# Changing a nanobody against a Cys-tRNA deacylase

The target is the Cys-tRNA(Pro)/Cys-tRNA(Cys) deacylase from Anaerolineae, possibly a single domain of it. The site combines helices, strands and loops, and mixes acidic and hydrophobic side chains. The binder is a nanobody of 121 residues, numbered sequentially rather than by an antibody scheme.

Target sequence: MTKLKTRAIRELDTKGIPYRILRQAHRARNAQEAAAERGVALRQVVKTLLVKRPDGKHLIALVRGDQRLSLKKLARLVGVKKLEMAPHADVPRITGYQIGAVAPFGLRRSGLPVYVDDHILAEERVSTSAGRHDAGLELATEDLIRAVGGQVADITES

Starting nanobody: QVQLVESGGGLVQAGGSLRLSCAASGFTSEIARMAWYRQAPGKEREWVAAIVVSRSDTRYADSVKGRFTISRDNAKNTVYLQMNSLKPEDTAVYYCNVLAQTPGGIYYSYWGQGTQVTVSA

Predicted structure:
């Protein structure tokens, strides 16, 4: 089996964080397809979302695959009037990953603030993208938090 | 300084019950998640149950689902594990685990020293 190498996997290796690679037979276009292709529950999938502030700066939100980000809750937490999902063109430019394959590790731009939805903490293990449409990662939830840092809070609509 | 103190372990016959407690003290910021792990002799430590503090959401390992209940007391920063219908396979050292934010804003995982649970046939 050829060893998969992405910036996300390289970052986890550098940090000594254990993970499993979950190969996908088909390209996943959403979290539900990713869960099916990886053989995990939808609640274990973590979406990596790029969000844009009024001043043009970006931040990262991590939310569970069965949840939707609340821009209102996140804006309140961040201390800004309004947030919006980043335009599609920003995603590869800021993150270094293609839309639909954004990993929360190995981001092209360093130092982006990260906000993690607290629903994620209930799961022992979670799955993110590996930075490719044909692969995901599985790791312990506390290792995800250790790797990304950031702030844990209630940032979803439910 | 942060301390996690487990208690409530002991020897019990199969089919019996025990209640573990973990008192968390010295935390200056909010605890995000409290959990129980266990380690049997010669085996790797395994996750047993978790509770998300802000929501009281709980999750359980398949091997204990329906028999064990995790709960907490906000006023005392104490997490409990009610263990019913105990089996010899539940014999292990049980560890309290806390995920909490440091003053610098980073989340760290803290561990207690453990309490022995022994279930006799």

All structures and outcomes here are computed, and none has been checked by experiment. Each mutant is made from the best design so far and compared with it.

## N to D at position 97, G to L at position 105

These CDR3 changes leave the modelled interaction about the same, and neither is kept. Position 97 has no steady contact before or after. G105 only grazes the target's G150, and the larger leucine merely brushes G149 and G150.

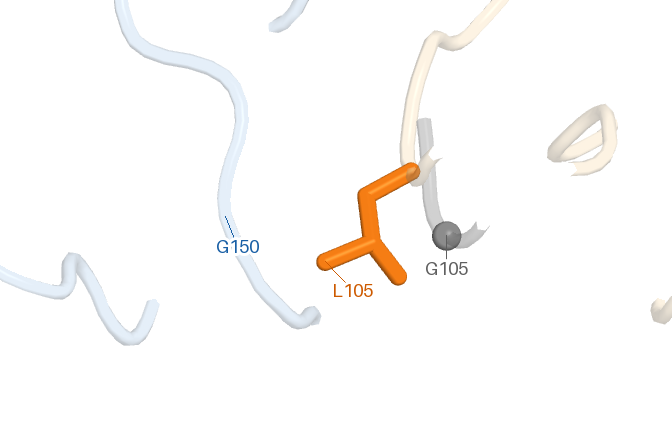
G to L at position 105 beside the target's G150, with the old side chain gray, the new one orange and target residues blue. Here and below, any dashes link polar atoms that lie close in one sampled model; the text goes by what most predictions agree on, which may be fewer bonds.

## D to E at position 57, Y to L at position 107

This mutant comes out ahead in the prediction, and both changes are kept. In CDR2, D57 hardly reaches the target, whereas the longer E57 forms a salt bridge with the target's R64 and rests on A122. In CDR3, L107 retains the tyrosine's packing on the target's I145 but loses its contacts with V152. The binder's R55 also lets go of the target's D117 and D118. The new salt bridge may outweigh these losses, though neither change is tested alone.

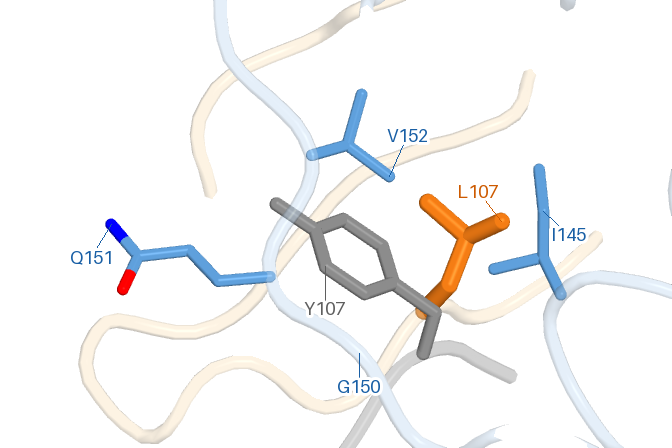
Y to L at position 107, with the target's I145, G150, Q151 and V152.

## V to L at position 52

The modelled interaction gets weaker, so valine stays. V52, in CDR2, sits against the target's helical D118, L121 and A122. Leucine trades D118 for H119, and the binder's E57 ends up near the target's like-charged E123. The extra bulk may shift the loop unfavorably.

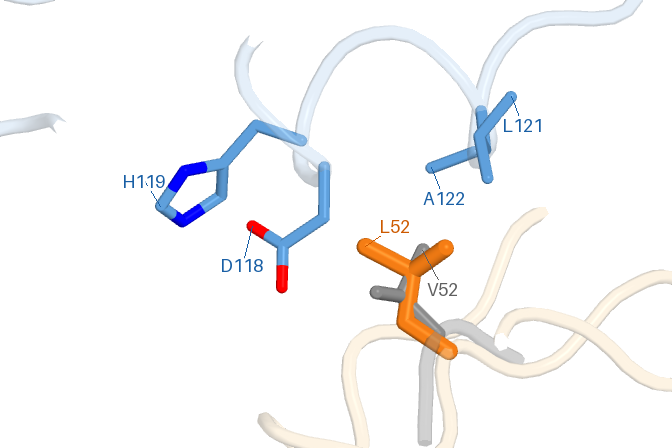
V to L at position 52, with the target's D118, H119, L121 and A122.

## R to W at position 33, S to Y at position 109

The calculation strongly disfavors this pair, which is dropped. R33 in CDR1 packs against the target's L121, and S109 in CDR3 hydrogen-bonds to E142. The mutant has no reliable bound arrangement, so crowding by the aromatic rings is only a guess.

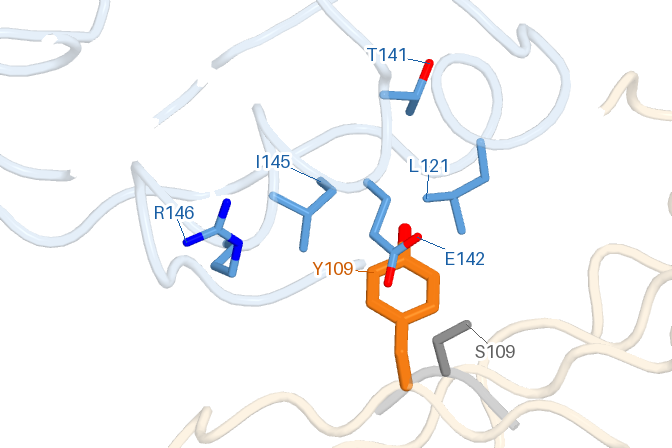
S to Y at position 109, with the target's L121, T141, E142, I145 and R146.

## S to A at position 29, R to P at position 55

This mutant comes out behind in the prediction and is set aside. Position 29 makes no lasting contact either way. R55, in CDR2, forms a salt bridge with the target's D154 and hydrogen bonds to H119 and the backbone of T156 and S158. Proline only packs against H119 and D154, and the binder's S54 loses its hydrogen bond to D118. These polar losses are the likely cause.

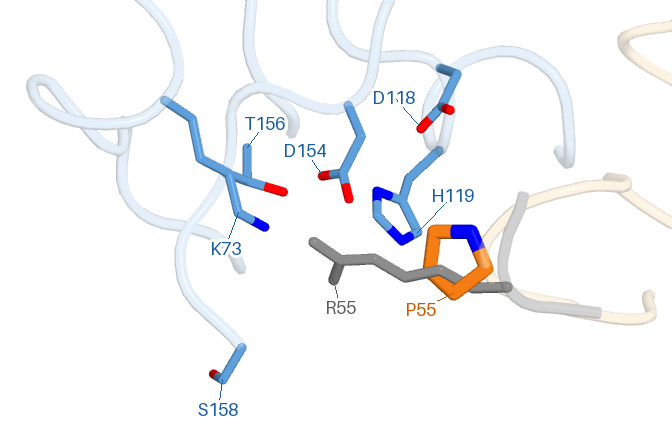
R to P at position 55, with the target's K73, D118, H119, D154, T156 and S158.

## G to N at position 105

The modelled interaction gets much stronger, and N105 is carried forward. Where glycine scarcely meets the target, asparagine packs against G150 and Q151. The binder's V52 and E57 also gain contact with the target's H119. Since leucine made little contact here, a compact polar side chain seems to suit this edge better than bulk alone.

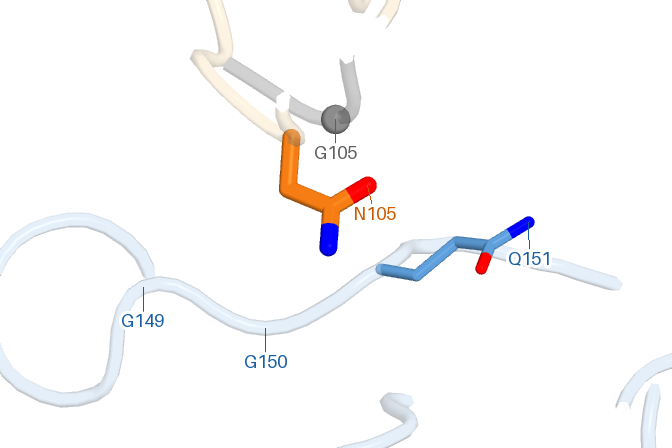
G to N at position 105, with the target's G149, G150 and Q151.

## Q to S at position 101, L to I at position 107

Together these changes are predicted to destabilize the complex greatly, and neither is kept. Q101, in CDR3, hydrogen-bonds to the backbone of the target's G150 and V152 and lies against Q151 and V152. The shorter serine loses all of this. I107 holds on to the target's I145 and adds V152, which points to position 101 as the likelier source of the loss.

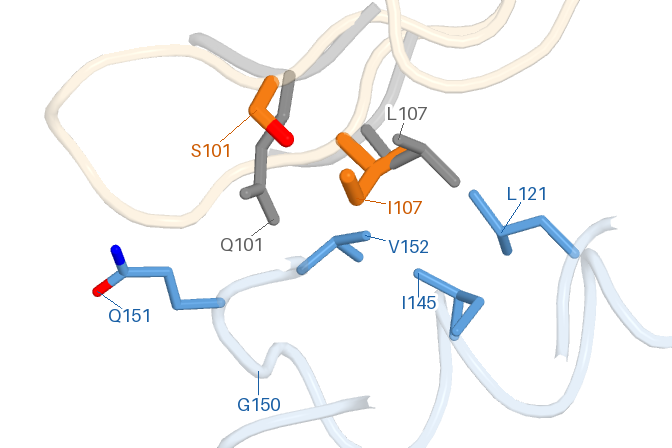
L to I at position 107 and Q to S at position 101, with the target's L121, I145, G150, Q151 and V152.

## R to K at position 55

Lysine is disfavored by the calculation, so arginine remains. K55 preserves the salt bridge with the target's D154 and hydrogen-bonds to S158, but loses the hydrogen bonds to H119 and T156. Charge alone appears insufficient: arginine's broad guanidinium group can serve more partners at once.

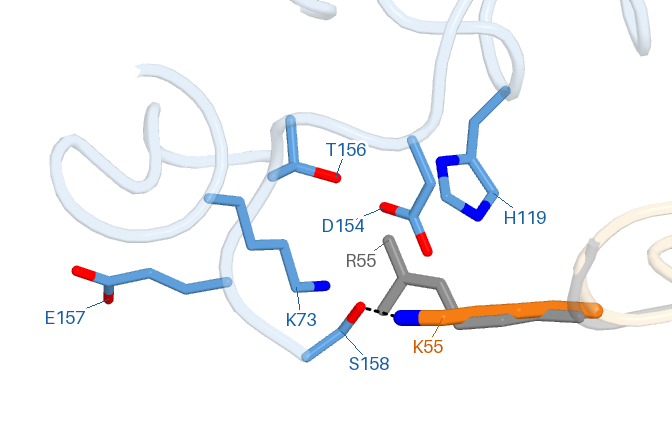
R to K at position 55, with the target's K73, H119, D154, T156, E157 and S158.

## A to V at position 32, V to N at position 52

The mutant falls far behind in the prediction and is discarded. A32, in CDR1, lightly touches the target's L121 and V152, while V52 packs against D118, H119, L121 and A122. Burying a polar amide there could be costly, but the model finds no dependable placement from which to judge either change.

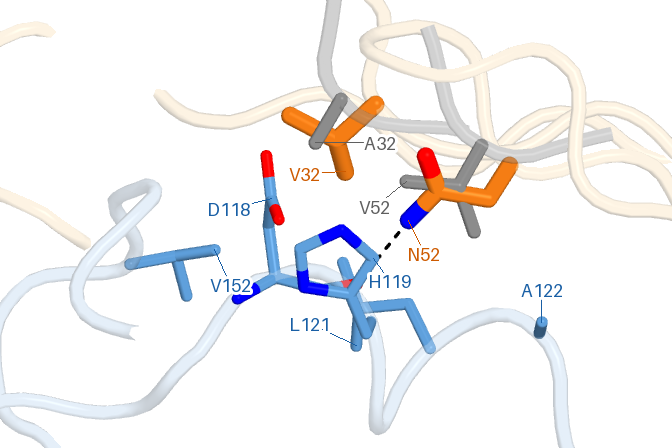
V to N at position 52 and A to V at position 32, with the target's D118, H119, L121, A122 and V152.

## R to S at position 55

This change is predicted to destabilize the complex and is not kept. Serine only skims the target's H119, giving up arginine's salt bridge and hydrogen bonds. The binder's E57 and N105 each lose a contact too. Being polar evidently does not make up for lost reach and charge.

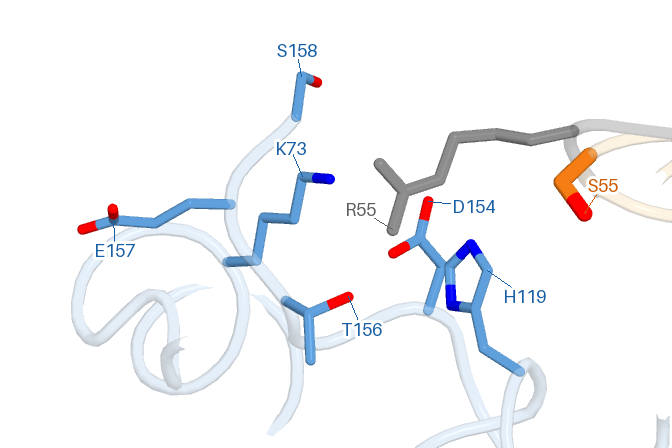
R to S at position 55, with the target's K73, H119, D154, T156, E157 and S158.

## R to Y at position 33, L to R at position 99

The modelled interaction gets much weaker, and both changes are dropped. R33 rests on the target's L121, and L99 in CDR3 on E142. An arginine near E142 could in principle form a salt bridge, but the mutant cannot be placed with confidence, so contacts offer no explanation.

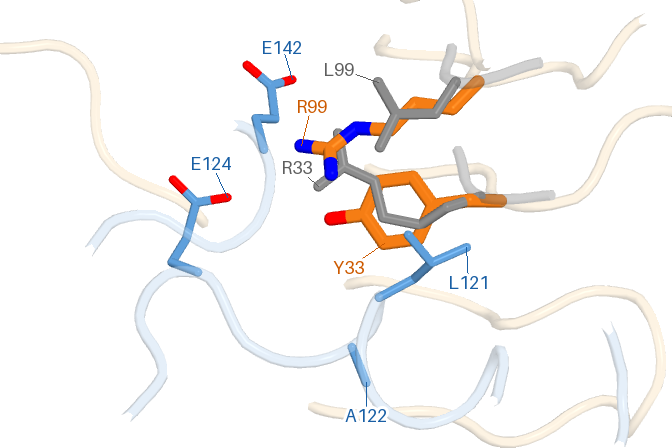
L to R at position 99 and R to Y at position 33, with the target's L121, A122, E124 and E142.

## A to I at position 32, S to E at position 54

The calculation disfavors this mutant, and it is set aside. I32 turns a light touch into packing on the target's L121 and V152, and the binder's R55 regains salt bridges with D117 and D118. However, E54 in CDR2 loses serine's hydrogen bonds to the target's D118 and H119 and brings negative charge near D154. Repulsion plausibly outweighs the gains.

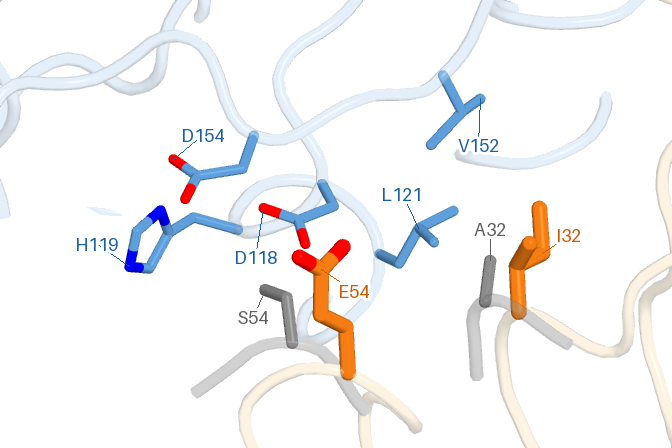
S to E at position 54 and A to I at position 32, with the target's D118, H119, L121, V152 and D154.

## R to N at position 33, V to M at position 52, S to K at position 54

These changes come out far behind in the prediction, and none is kept. All three original residues contact the target's helix between D118 and A122. No trustworthy complex emerges for the mutant, so the loss cannot be assigned to any one change.

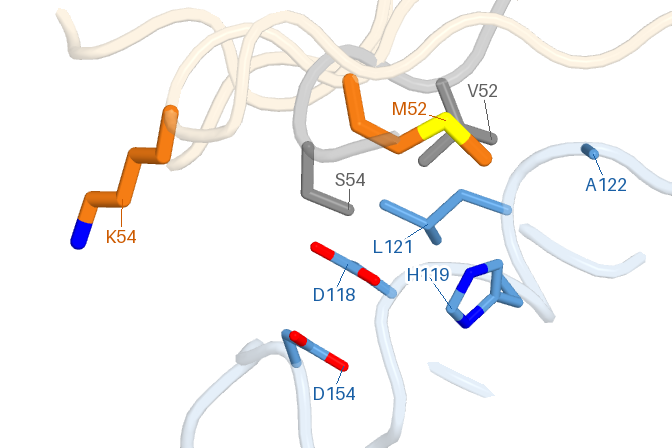
V to M at position 52 and S to K at position 54, with the target's D118, H119, L121, A122 and D154.

## E to R at position 30, A to I at position 32, S to R at position 54

This combination is predicted to stabilize the complex and becomes the best design so far. In CDR1, E30 has no steady contact, whereas R30 hydrogen-bonds to the backbone of the target's V152, and I32 again packs on L121 and V152. R54 exchanges serine's hydrogen bonds for a salt bridge with D118 and packing on D154. The binder's R55 again pairs with D117 and D118. Since the E54 mutant also carried I32, the difference lies at positions 30 and 54, probably in charges better matched to this acidic patch.

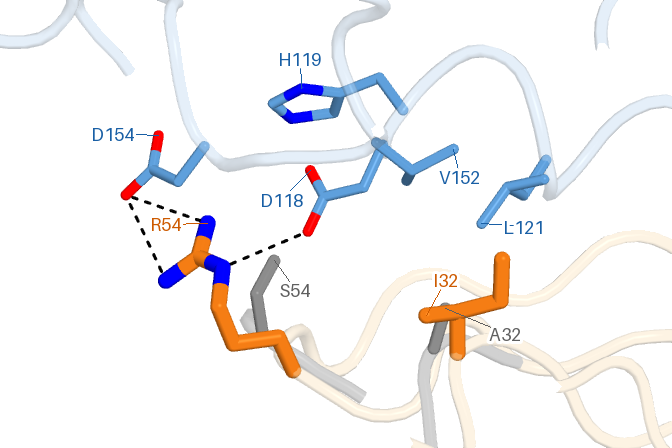
S to R at position 54 and A to I at position 32, with the target's D118, H119, L121, V152 and D154.

## R to I at position 54, S to G at position 56

The modelled interaction gets stronger, and both changes are carried forward. I54 gives up the salt bridge and instead packs against the target's D118, V152 and A153. The binder's R55 adds a backbone hydrogen bond to D118 and packing on D154. Position 56 makes no steady contact, though glycine may help the loop turn. Position 54 thus appears not to need a positive charge.

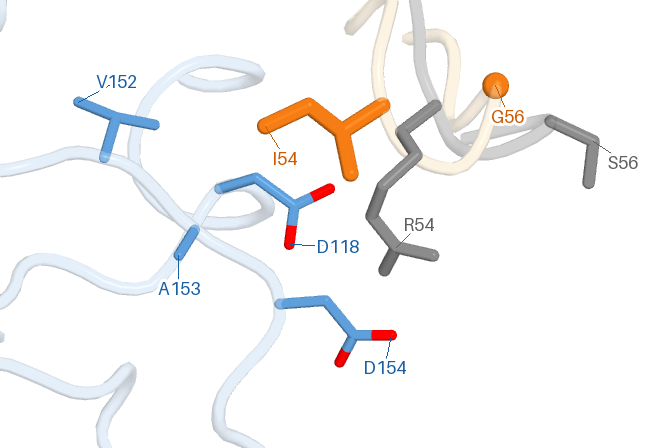
R to I at position 54 and S to G at position 56, with the target's D118, V152, A153 and D154.

## A to G at position 50, R to M at position 55, N to Q at position 105

This mutant is disfavored by the calculation and is not kept. G50, in CDR2, loses a faint contact with the target's A122, and Q105 packs on the same residues as asparagine. M55 still lies against the target's D118 and H119 but loses three salt bridges and all of arginine's hydrogen bonds, the most likely reason for the decline.

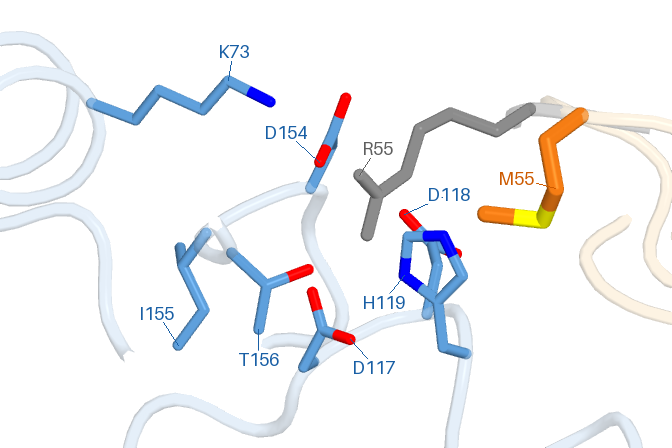
R to M at position 55, with the target's K73, D117, D118, H119, D154, I155 and T156.

## What this target wants from a binder

The best design overall carries R30, I32, I54, G56, E57, N105 and L107. It comes out far ahead of the start in the prediction, with a confidently modelled interface.

Final nanobody: QVQLVESGGGLVQAGGSLRLSCAASGFTSRIIRMAWYRQAPGKEREWVAAIVVIRGETRYADSVKGRFTISRDNAKNTVYLQMNSLKPEDTAVYYCNVLAQTPGNILYSYWGQGTQVTVSA

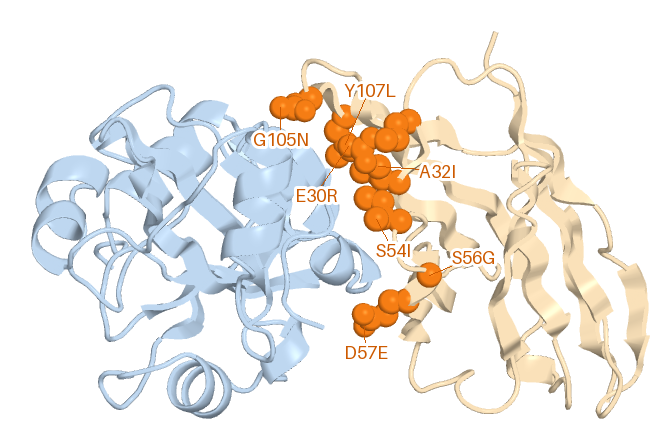
The final complex, with the target pale blue, the binder pale orange and side chains that differ from the start as orange spheres.

The predictions favor arginine at binder position 55, where it links the target's D117, D118 and D154 despite the nearby positive K73. Every mutant replacing it falls behind. Alongside it, they favor branched hydrophobic residues around the target's L121 and V152: valine at 52 and isoleucine at 32 and 54, although both isoleucines arrive with other changes.

Polar groups suit the surrounding positions. The binder's R30 and Q101 hydrogen-bond to the target's backbone at V152, E57 pairs with R64, and R59 with E123. Asparagine at 105 gives the clearest predicted gain from a single change. The binder's L99, L107 and S109 cover the helix bearing the target's E142 and I145.

The calculations argue against enlarging V52 and, less directly, against shortening Q101 or putting an acid at 54. Keeping R33 is also prudent, since every mutant replacing it fares far worse in the prediction, although it is never changed alone.